# Editing a minibinder against a DUF5655 protein

The target is a DUF5655 domain-containing protein from Actinomycetes.

Target sequence: MDEGTGRSDTDVSPEEHFGGEPVAVGTWRAVHDVLAGLGPVQVRVSHSQVALRRASPRGAAVVYLWAPRRYLGARAAPVVVTVVLGRRDGSPRWKEVVHPSPRHWVHHLEVTDPAQVDAEVAAWLREAWGHAG

Starting binder sequence: MKEKELEKKKEKLEKKLMKEIKELLEELKKEKAKGNKEKARDIKERIEDIVVNFSYVSKGEELKEAEKILNEVDEIMRQ

A model of the two together, with the target as the first chain:
């Protein structure tokens, strides 16, 4: 099912980006699996993060994953899942919620165990997917 | 890691990301002036992506500067 992954045009996979770190890799896979069930996903791996967008039609970013330990040291979270919604969600699970532009509320979730990508997170990802379209 | 060290690392990352955002804003202006719509769209998306990382480490005045840049990007794209 390779055409459904929406992998970026770079040679670097998300797993390579995270250096095989199990929490980050497991979290990436869990998030990707949720989105891939909704439609074609474009995955873009940059120097600092993995971004997932709707691939067809081309849409806004749905979610980002990045590894703050790379910049902030070993005591930082192993991975952050950042969900873009059209509303402020009030859950206490968010480490930080910011509103950098009128259409986008950015919700940062620190993840220490891939199991934290649970039904509630999946629901947020589905909402973000709809918002990005 | 001590709070002082963490704050310095956050500040260093913040400065790096803001520099990248500003460089991309200048490139956006150049590509828009050339009429390169697809390149301009890609640059806009790259700026938006970086602001997301920025918003994790930055608060207050620096985040407001990033928001101001996003508003400027939107204005440029509407031209």
């Amino acid at each position: 099912m390779d055409e459904g992954t929406g992998r970026s045009d770079t040679d670097v996979s998300p797993e390579e980006h995270f250096g095989g770190e199990p929490v980050a890799v497991g979290t990436w896979r869990a998030v990707h699996d949720v989105l891939a069930g909704l439609g074609p996903v474009q995955v873009r791996v940059s120097h600092s993060q993995v971004a997932l967008r709707r691939a067809s039609p081309r849409g806004a970013a749905v979610v980002y994953l990045w590894a703050p330990r790379r910049y902030l040291g070993a005591r930082a979270a192993p991975v952050v899942v950042t969900v873009v919604l059209g509303r402020r969600d009030g859950s206490p699970r968010w480490k930080e919620v910011v509103h950098p532009s009128p259409r986008h509320w950015v919700h940062h979730l620190e993840v220490t165990d891939p199991a934290q990508v649970d039904a509630e997170v999946a629901a947020w990802l589905r909402e973000a997917w709809g918002h990005a379209g | 890691m001590k709070e002082k060290e963490l704050e310095k690392k956050k500040e260093k990352l913040e400065k790096k990301l803001m520099k990248e955002i500003k460089e991309l804003l200048e490139e956006l202006k150049k590509e828009k002036a050339k009429g390169n719509k697809e390149k301009a769209r890609d640059i806009k998306e790259r700026i938006e992506d970086i602001v997301v990382n920025f918003s994790y480490v930055s608060k207050g005045e620096e985040l407001k500067e990033a928001e101001k840049i996003l508003n400027e990007v939107d204005e440029i794209m509407r031209q």

All structures and binding effects here are model predictions, so experiments might show something different.

## 1. p.Glu45Leu + p.Leu70Ile

What happens when the binder trades an acid for leucine in helix 2 and reshapes a leucine in helix 3? The pair is predicted to be harmful, so the starting binder remains the working design. Leu45 still rests against target Arg53 but cannot keep glutamate's salt bridge to target Arg58, and binder Asp42 loses its bridge there too. Ile70 gives up packing on target Pro100 and only grazes Ser101. Either edit could be responsible.

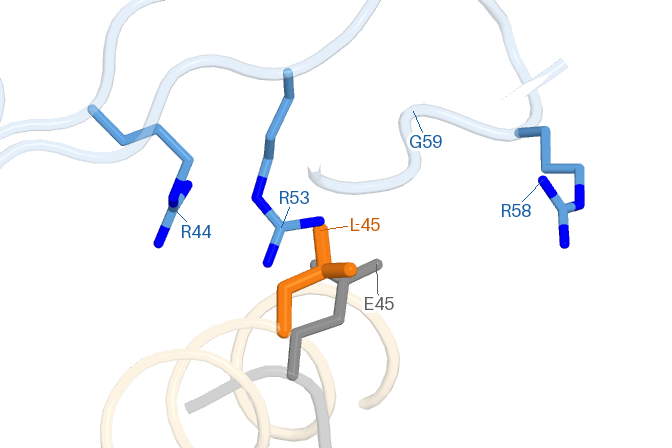
p.Glu45Leu, with the old side chain gray, the new one orange, and target Arg44, Arg53 and Arg58 blue. The close-ups each come from a single predicted structure, whose polar contacts are dashed; the text goes by what most predictions agree on, which may be fewer bonds.

## 2. p.Val52Thr + p.Leu70Met

How does a hydroxyl at position 52 fare alongside a flexible methionine at 70? This candidate is inferior by the score. Thr52 keeps valine's contacts with target Tyr64 and Thr82 but not Val106, while Met70 scarcely reaches target Pro100. The cost may come from a polar group in largely nonpolar surroundings, or from looser packing on the proline.

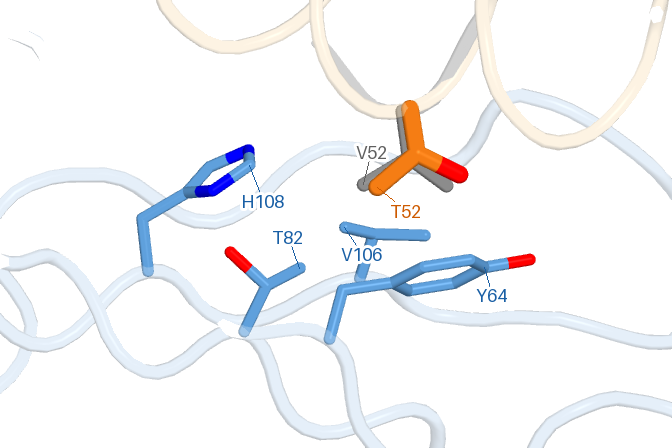
p.Val52Thr beside target Tyr64, Thr82 and Val106.

## 3. p.Glu48Asp + p.Tyr56Lys

What follows from shortening an acid and exchanging a ring for lysine? The combination is predicted to be very harmful. Binder Tyr56 packs against target Trp66, Val80, His108 and Glu110, and hydrogen-bonds to that glutamate. Lysine retains only the Trp66 contact. Since binder Glu48 merely brushes target Tyr64 and Asp48 has no lasting partner, losing the broad ring and its hydroxyl is the likelier cause.

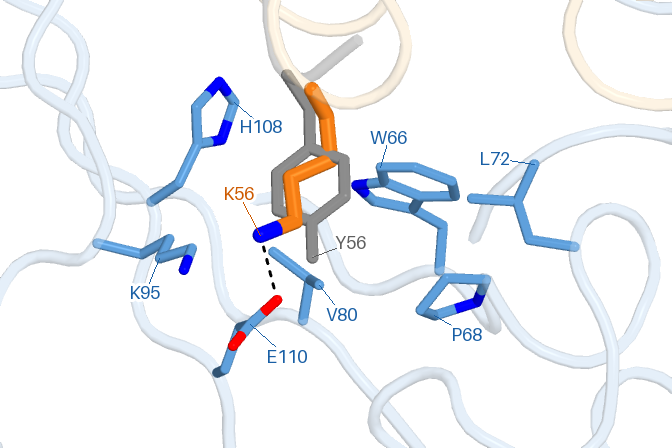
p.Tyr56Lys among target Trp66, Val80, His108 and Glu110.

## 4. p.Met1Gln + p.Asn53Leu

What if the first residue becomes polar and position 53 nonpolar? By the score this candidate is far superior, and it becomes the working design. Leu53 gives up asparagine's hydrogen bonds to target Ser48 and Gln49 while staying against target Trp66. Met1 only skims the target, and Gln1 makes no stable contact here. A medium-sized hydrocarbon plausibly suits the tryptophan and is easier to bury than an amide, though the paired edits prevent firm credit.

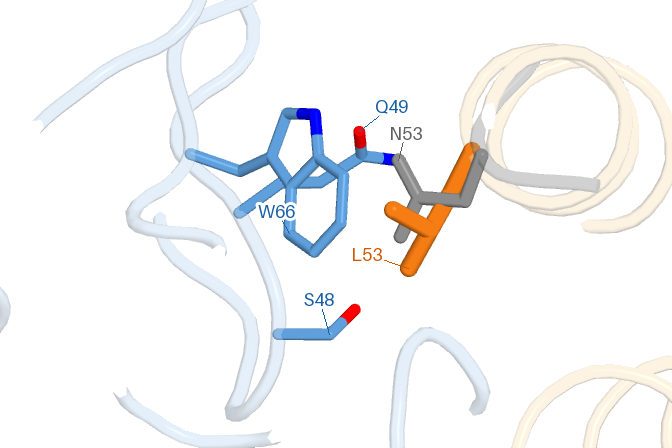
p.Asn53Leu next to target Ser48, Gln49 and Trp66.

## 5. p.Leu6Tyr + p.Lys9Asn

How does helix 1 respond to a new ring and one less positive charge? These edits are predicted to be helpful, and both are carried forward. Both positions touch target Leu72 before and after, but Tyr6 also reaches target Ala76. The larger side chain may help by covering more surface, although Asn9 could contribute as well.

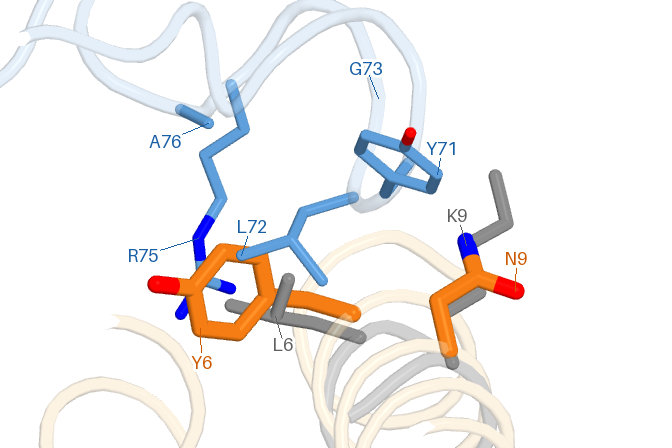
p.Leu6Tyr + p.Lys9Asn near target Tyr71, Leu72, Arg75 and Ala76.

## 6. p.Glu3Leu + p.Glu38Ala

Does it matter if two glutamates become nonpolar? The change is predicted to be harmless but brings no clear gain, so the working design stays. Leu3 loses glutamate's packing against target Arg75, and position 38 now has no persistent target contact with either side chain. Neither acid appears essential.

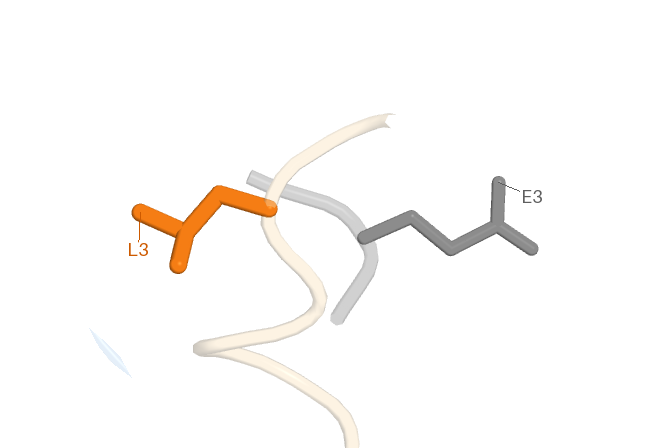
p.Glu3Leu, with the old binder laid onto the new pose and no target residue near enough to draw.

## 7. p.Lys2Ser + p.Val52Ala

What comes of making two side chains smaller? The result is superior by the score and becomes the working design. Ala52 keeps target Tyr64 but lets go of Thr82 and Val106, and Ser2 retains little of lysine's contact with target Arg75. Meanwhile, binder Gln1 settles against target Gly73 and hydrogen-bonds to the backbone of Leu72 and Ala74. The edited residues' own contacts do not explain the gain, which may come from this newly seated terminus.

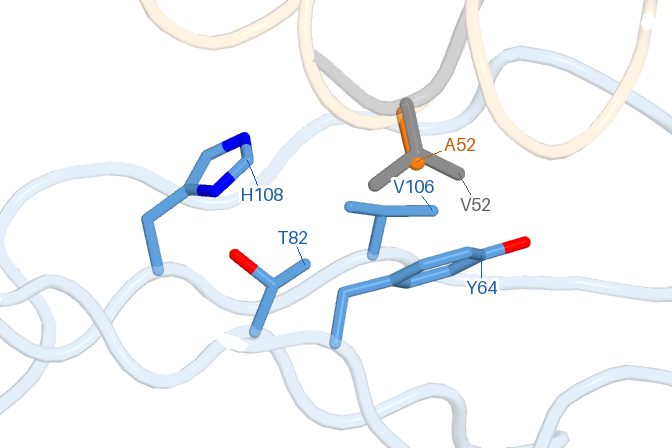
p.Val52Ala facing target Tyr64, Thr82 and Val106.

## 8. p.Asn9Arg + p.Glu45Gln

What does a more positive binder achieve? The score is about level, and the edits are not kept. Arg9 stays against target Leu72 but lacks asparagine's hydrogen bond to its backbone. Gln45 loses salt bridges to target Arg44 and Arg58, yet still packs against Arg53 and adds a backbone hydrogen bond to it. Those bridges seem replaceable, perhaps because water competes for the charges.

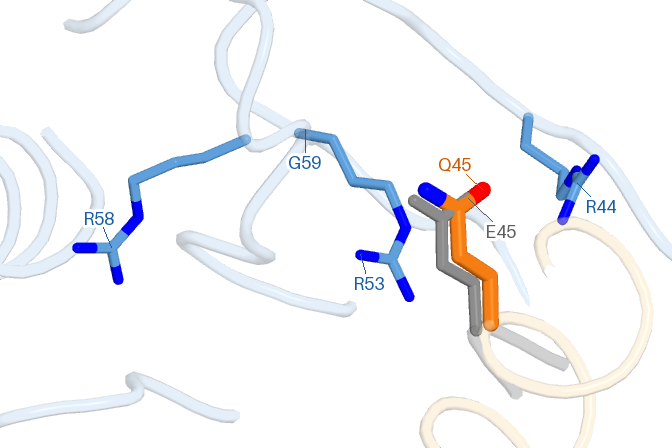
p.Glu45Gln with target Arg44, Arg53 and Arg58.

## 9. p.Leu53Tyr + p.Glu67Gln

How does an aromatic residue at 53 do, paired with an amide at 67? Together they are predicted to be harmful. In the working design, Leu53 now nestles against target Ser48, Gln49 and Trp66, and tyrosine drops the Gln49 contact. Binder Leu13 also leaves Trp66, suggesting that the ring disturbs neighboring packing. Gln67 keeps target Pro100 and gains a hydrogen bond to the His99 backbone, making it the less obvious suspect.

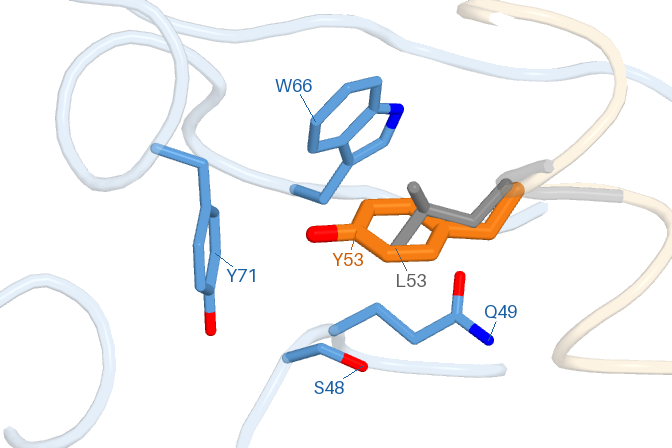
p.Leu53Tyr beside target Ser48, Gln49, Trp66 and Tyr71.

## 10. p.Leu24Tyr + p.Leu53Ser

And what about a small polar residue at 53, with tyrosine at 24? The score marks this candidate as inferior. Ser53 hydrogen-bonds to target Gln49 but loses all of leucine's packing. Tyr24 does not keep the contact with target Arg7, and binder Glu20 loses contacts along target Thr5 to Arg7. One new hydrogen bond apparently cannot offset losses at two sites.

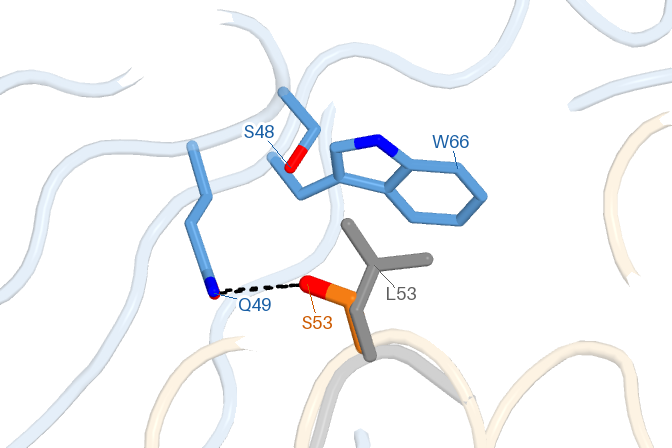
p.Leu53Ser near target Ser48, Gln49 and Trp66.

## 11. p.Gln1Trp + p.Ser55Tyr

What if two polar side chains give way to large rings? This is predicted to be strongly harmful. Gln1 hydrogen-bonds to the backbone of target Leu72, Ala74 and Arg75, whereas Trp1 only leans on Gly73. Tyr55 keeps target Val98 and adds Pro100, but forfeits serine's hydrogen bond to His108. Added bulk seems a poor substitute for these bonds, though the two edits' effects cannot be separated.

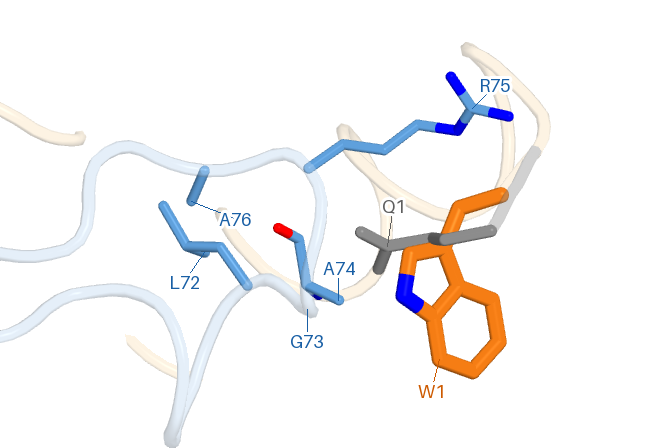
p.Gln1Trp along target Leu72 through Ala76.

## 12. p.Leu53Tyr + p.Leu63Ile

How does Tyr53 behave with a different companion edit? This candidate is far inferior to the working design by the score. The tyrosine again loses target Gln49, this time reaching Tyr71, and binder Val57 shifts from target Trp66 to Leu72. Ile63 touches target Val98 just as leucine does. The repeat suggests that tyrosine fits poorly at 53, but the contacts do not clearly explain the larger penalty.

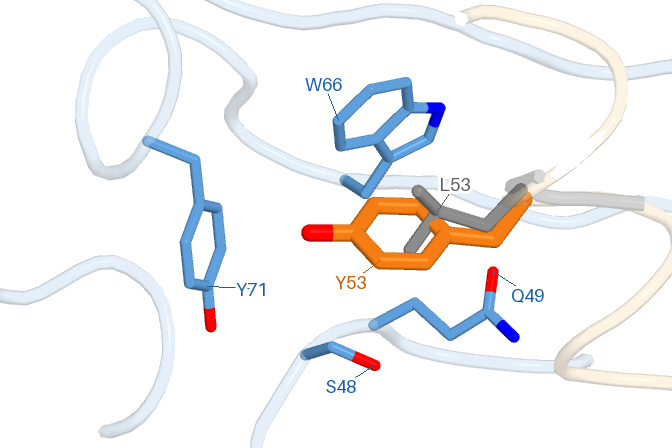
p.Leu53Tyr amid target Ser48, Gln49, Trp66 and Tyr71.

## 13. p.Leu13Tyr + p.Glu20Ala

What happens when one helix 1 side chain grows and another shrinks? The pair is predicted to be harmless, with no advantage, and is left behind. Tyr13 preserves packing on target Trp66 and Tyr71 and adds a hydrogen bond to the Gly4 backbone. Ala20 still touches target Thr5 and Arg7 but loses hydrogen bonds to Thr5 and Gly6. Gain and loss may cancel, or both may be small.

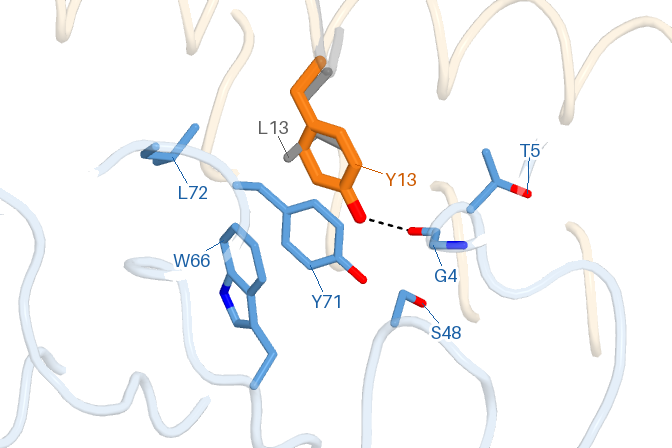
p.Leu13Tyr with target Gly4, Thr5, Trp66 and Tyr71.

## 14. p.Asn9Trp + p.Arg46His

Do rings at positions 9 and 46 shift the balance? The score hardly moves, and the working design stands. Trp9 lies against target Leu72 without asparagine's hydrogen bond. His46 replaces arginine's salt bridge to target Asp9 with a hydrogen bond and loses the bond to the Arg7 backbone. It also removes a positive charge near target Arg44, which may compensate.

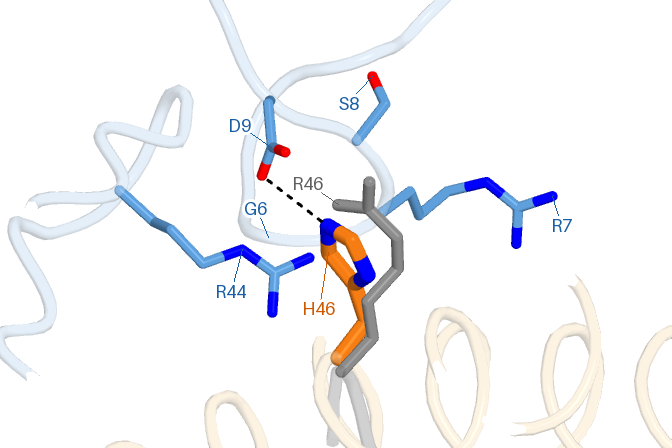
p.Arg46His near target Arg7, Ser8, Asp9 and Arg44.

## 15. p.Lys16Leu + p.Leu53Asn

What does restoring asparagine at 53 do when position 16 becomes leucine? These edits are predicted to be harmful. Asn53 recovers its hydrogen bonds to target Ser48 and Gln49. Leu16 loses lysine's hold on target Glu3 and Thr5, and binder Glu20 sheds contacts with the same loop. The outcome fits a preference for leucine at 53, but the loosened loop could also account for it.

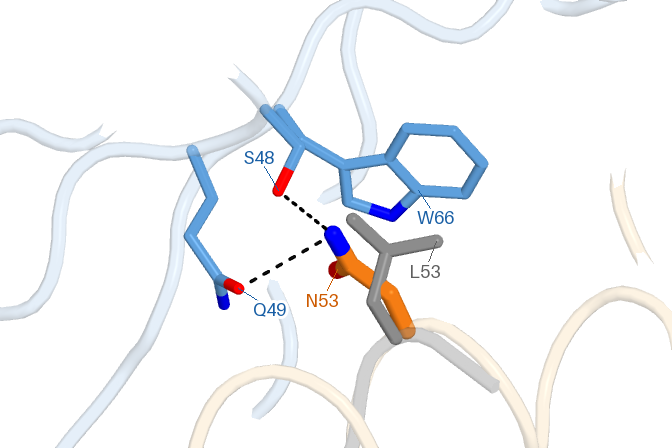
p.Leu53Asn beside target Ser48, Gln49 and Trp66.

## 16. p.Arg41Leu + p.Glu45Met

How do nonpolar residues fare opposite the target's arginines? They are predicted to be harmless, scoring about the same, and are not adopted. Leu41 loses arginine's packing and hydrogen bond with target Arg58, but also ends the close approach of like charges. Met45 gives up both salt bridges while staying on target Arg53 and adding a backbone hydrogen bond to it. Again, charge at 45 looks optional.

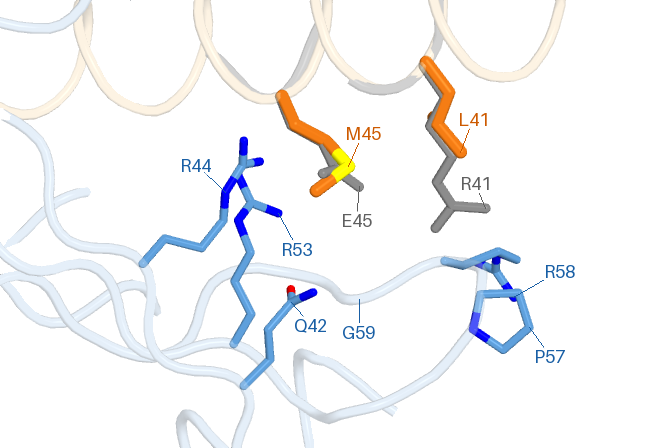
p.Arg41Leu + p.Glu45Met opposite target Arg44, Arg53, Pro57 and Arg58.

## 17. p.Ala52Trp + p.Leu70Trp

What results from tryptophan at both 52 and 70? By the score, the candidate is far inferior and is set aside. Trp52 extends beyond target Tyr64 to Pro100, His104 and Val106, while Trp70 loses Pro100 and only brushes target Ser101. The ring at 52 may crowd helix 3 away from the proline, or Trp70 may itself fit badly.

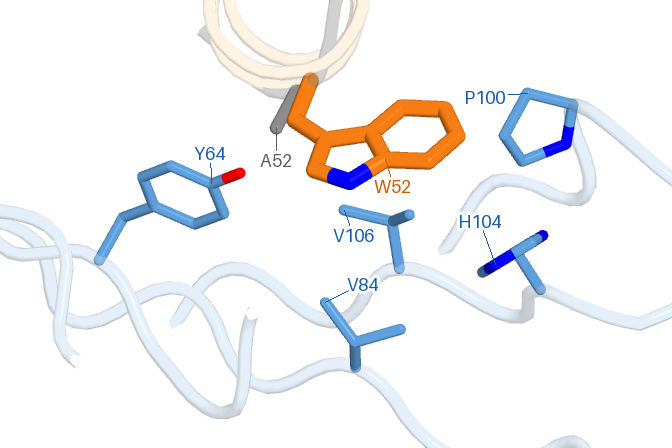
p.Ala52Trp among target Tyr64, Pro100, His104 and Val106.

## What this target wants from a binder

The best design is candidate 7, far superior to the start by the score and with a confidently predicted interface. It carries p.Met1Gln + p.Lys2Ser + p.Leu6Tyr + p.Lys9Asn + p.Val52Ala + p.Asn53Leu.

Final binder sequence: QSEKEYEKNKEKLEKKLMKEIKELLEELKKEKAKGNKEKARDIKERIEDIVALFSYVSKGEELKEAEKILNEVDEIMRQ

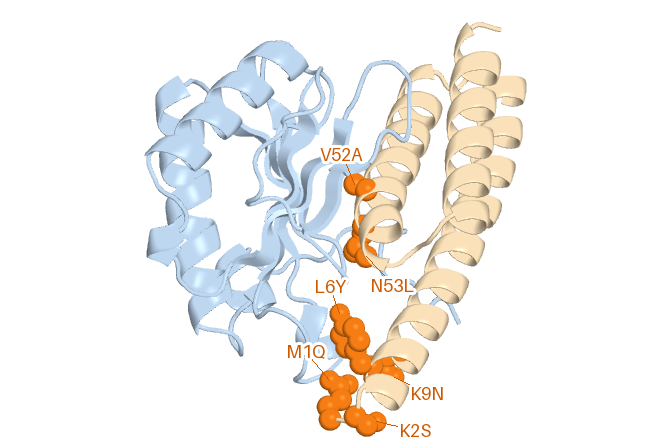
The final complex, with the target pale blue, the binder pale orange, and side chains that differ from the start as orange spheres.

Because the edits come in pairs, preferences at single positions are inferences. In binder helix 2, the predictions favor a medium-sized nonpolar leucine at 53 against target Trp66, and tyrosine at 56 spanning target Trp66, Val80, His108 and Glu110. Beside these they favor small residues: alanine at 52 on target Tyr64, and serine at 55 bonding to target His108. Binder Asp49 engages target Gln49, Arg53 and Tyr64 in both the starting and final designs, but its importance is untested.

On the flanks, the predictions favor glutamine at 1 to hydrogen-bond with the target backbone around Ala74, tyrosine at 6 over target Leu72 and Ala76, and leucine at 70 on target Pro100. Binder positions 3, 9, 38, 41 and 45 look more permissive.

The predictions argue against tyrosine or small polar residues at 53, lysine at 56, threonine or tryptophan at 52, and large rings at 1 and 55 together. Every candidate that replaces Leu70 also scores worse. Overall, they favor side chains sized to their sites over added bulk or a greater number of salt bridges.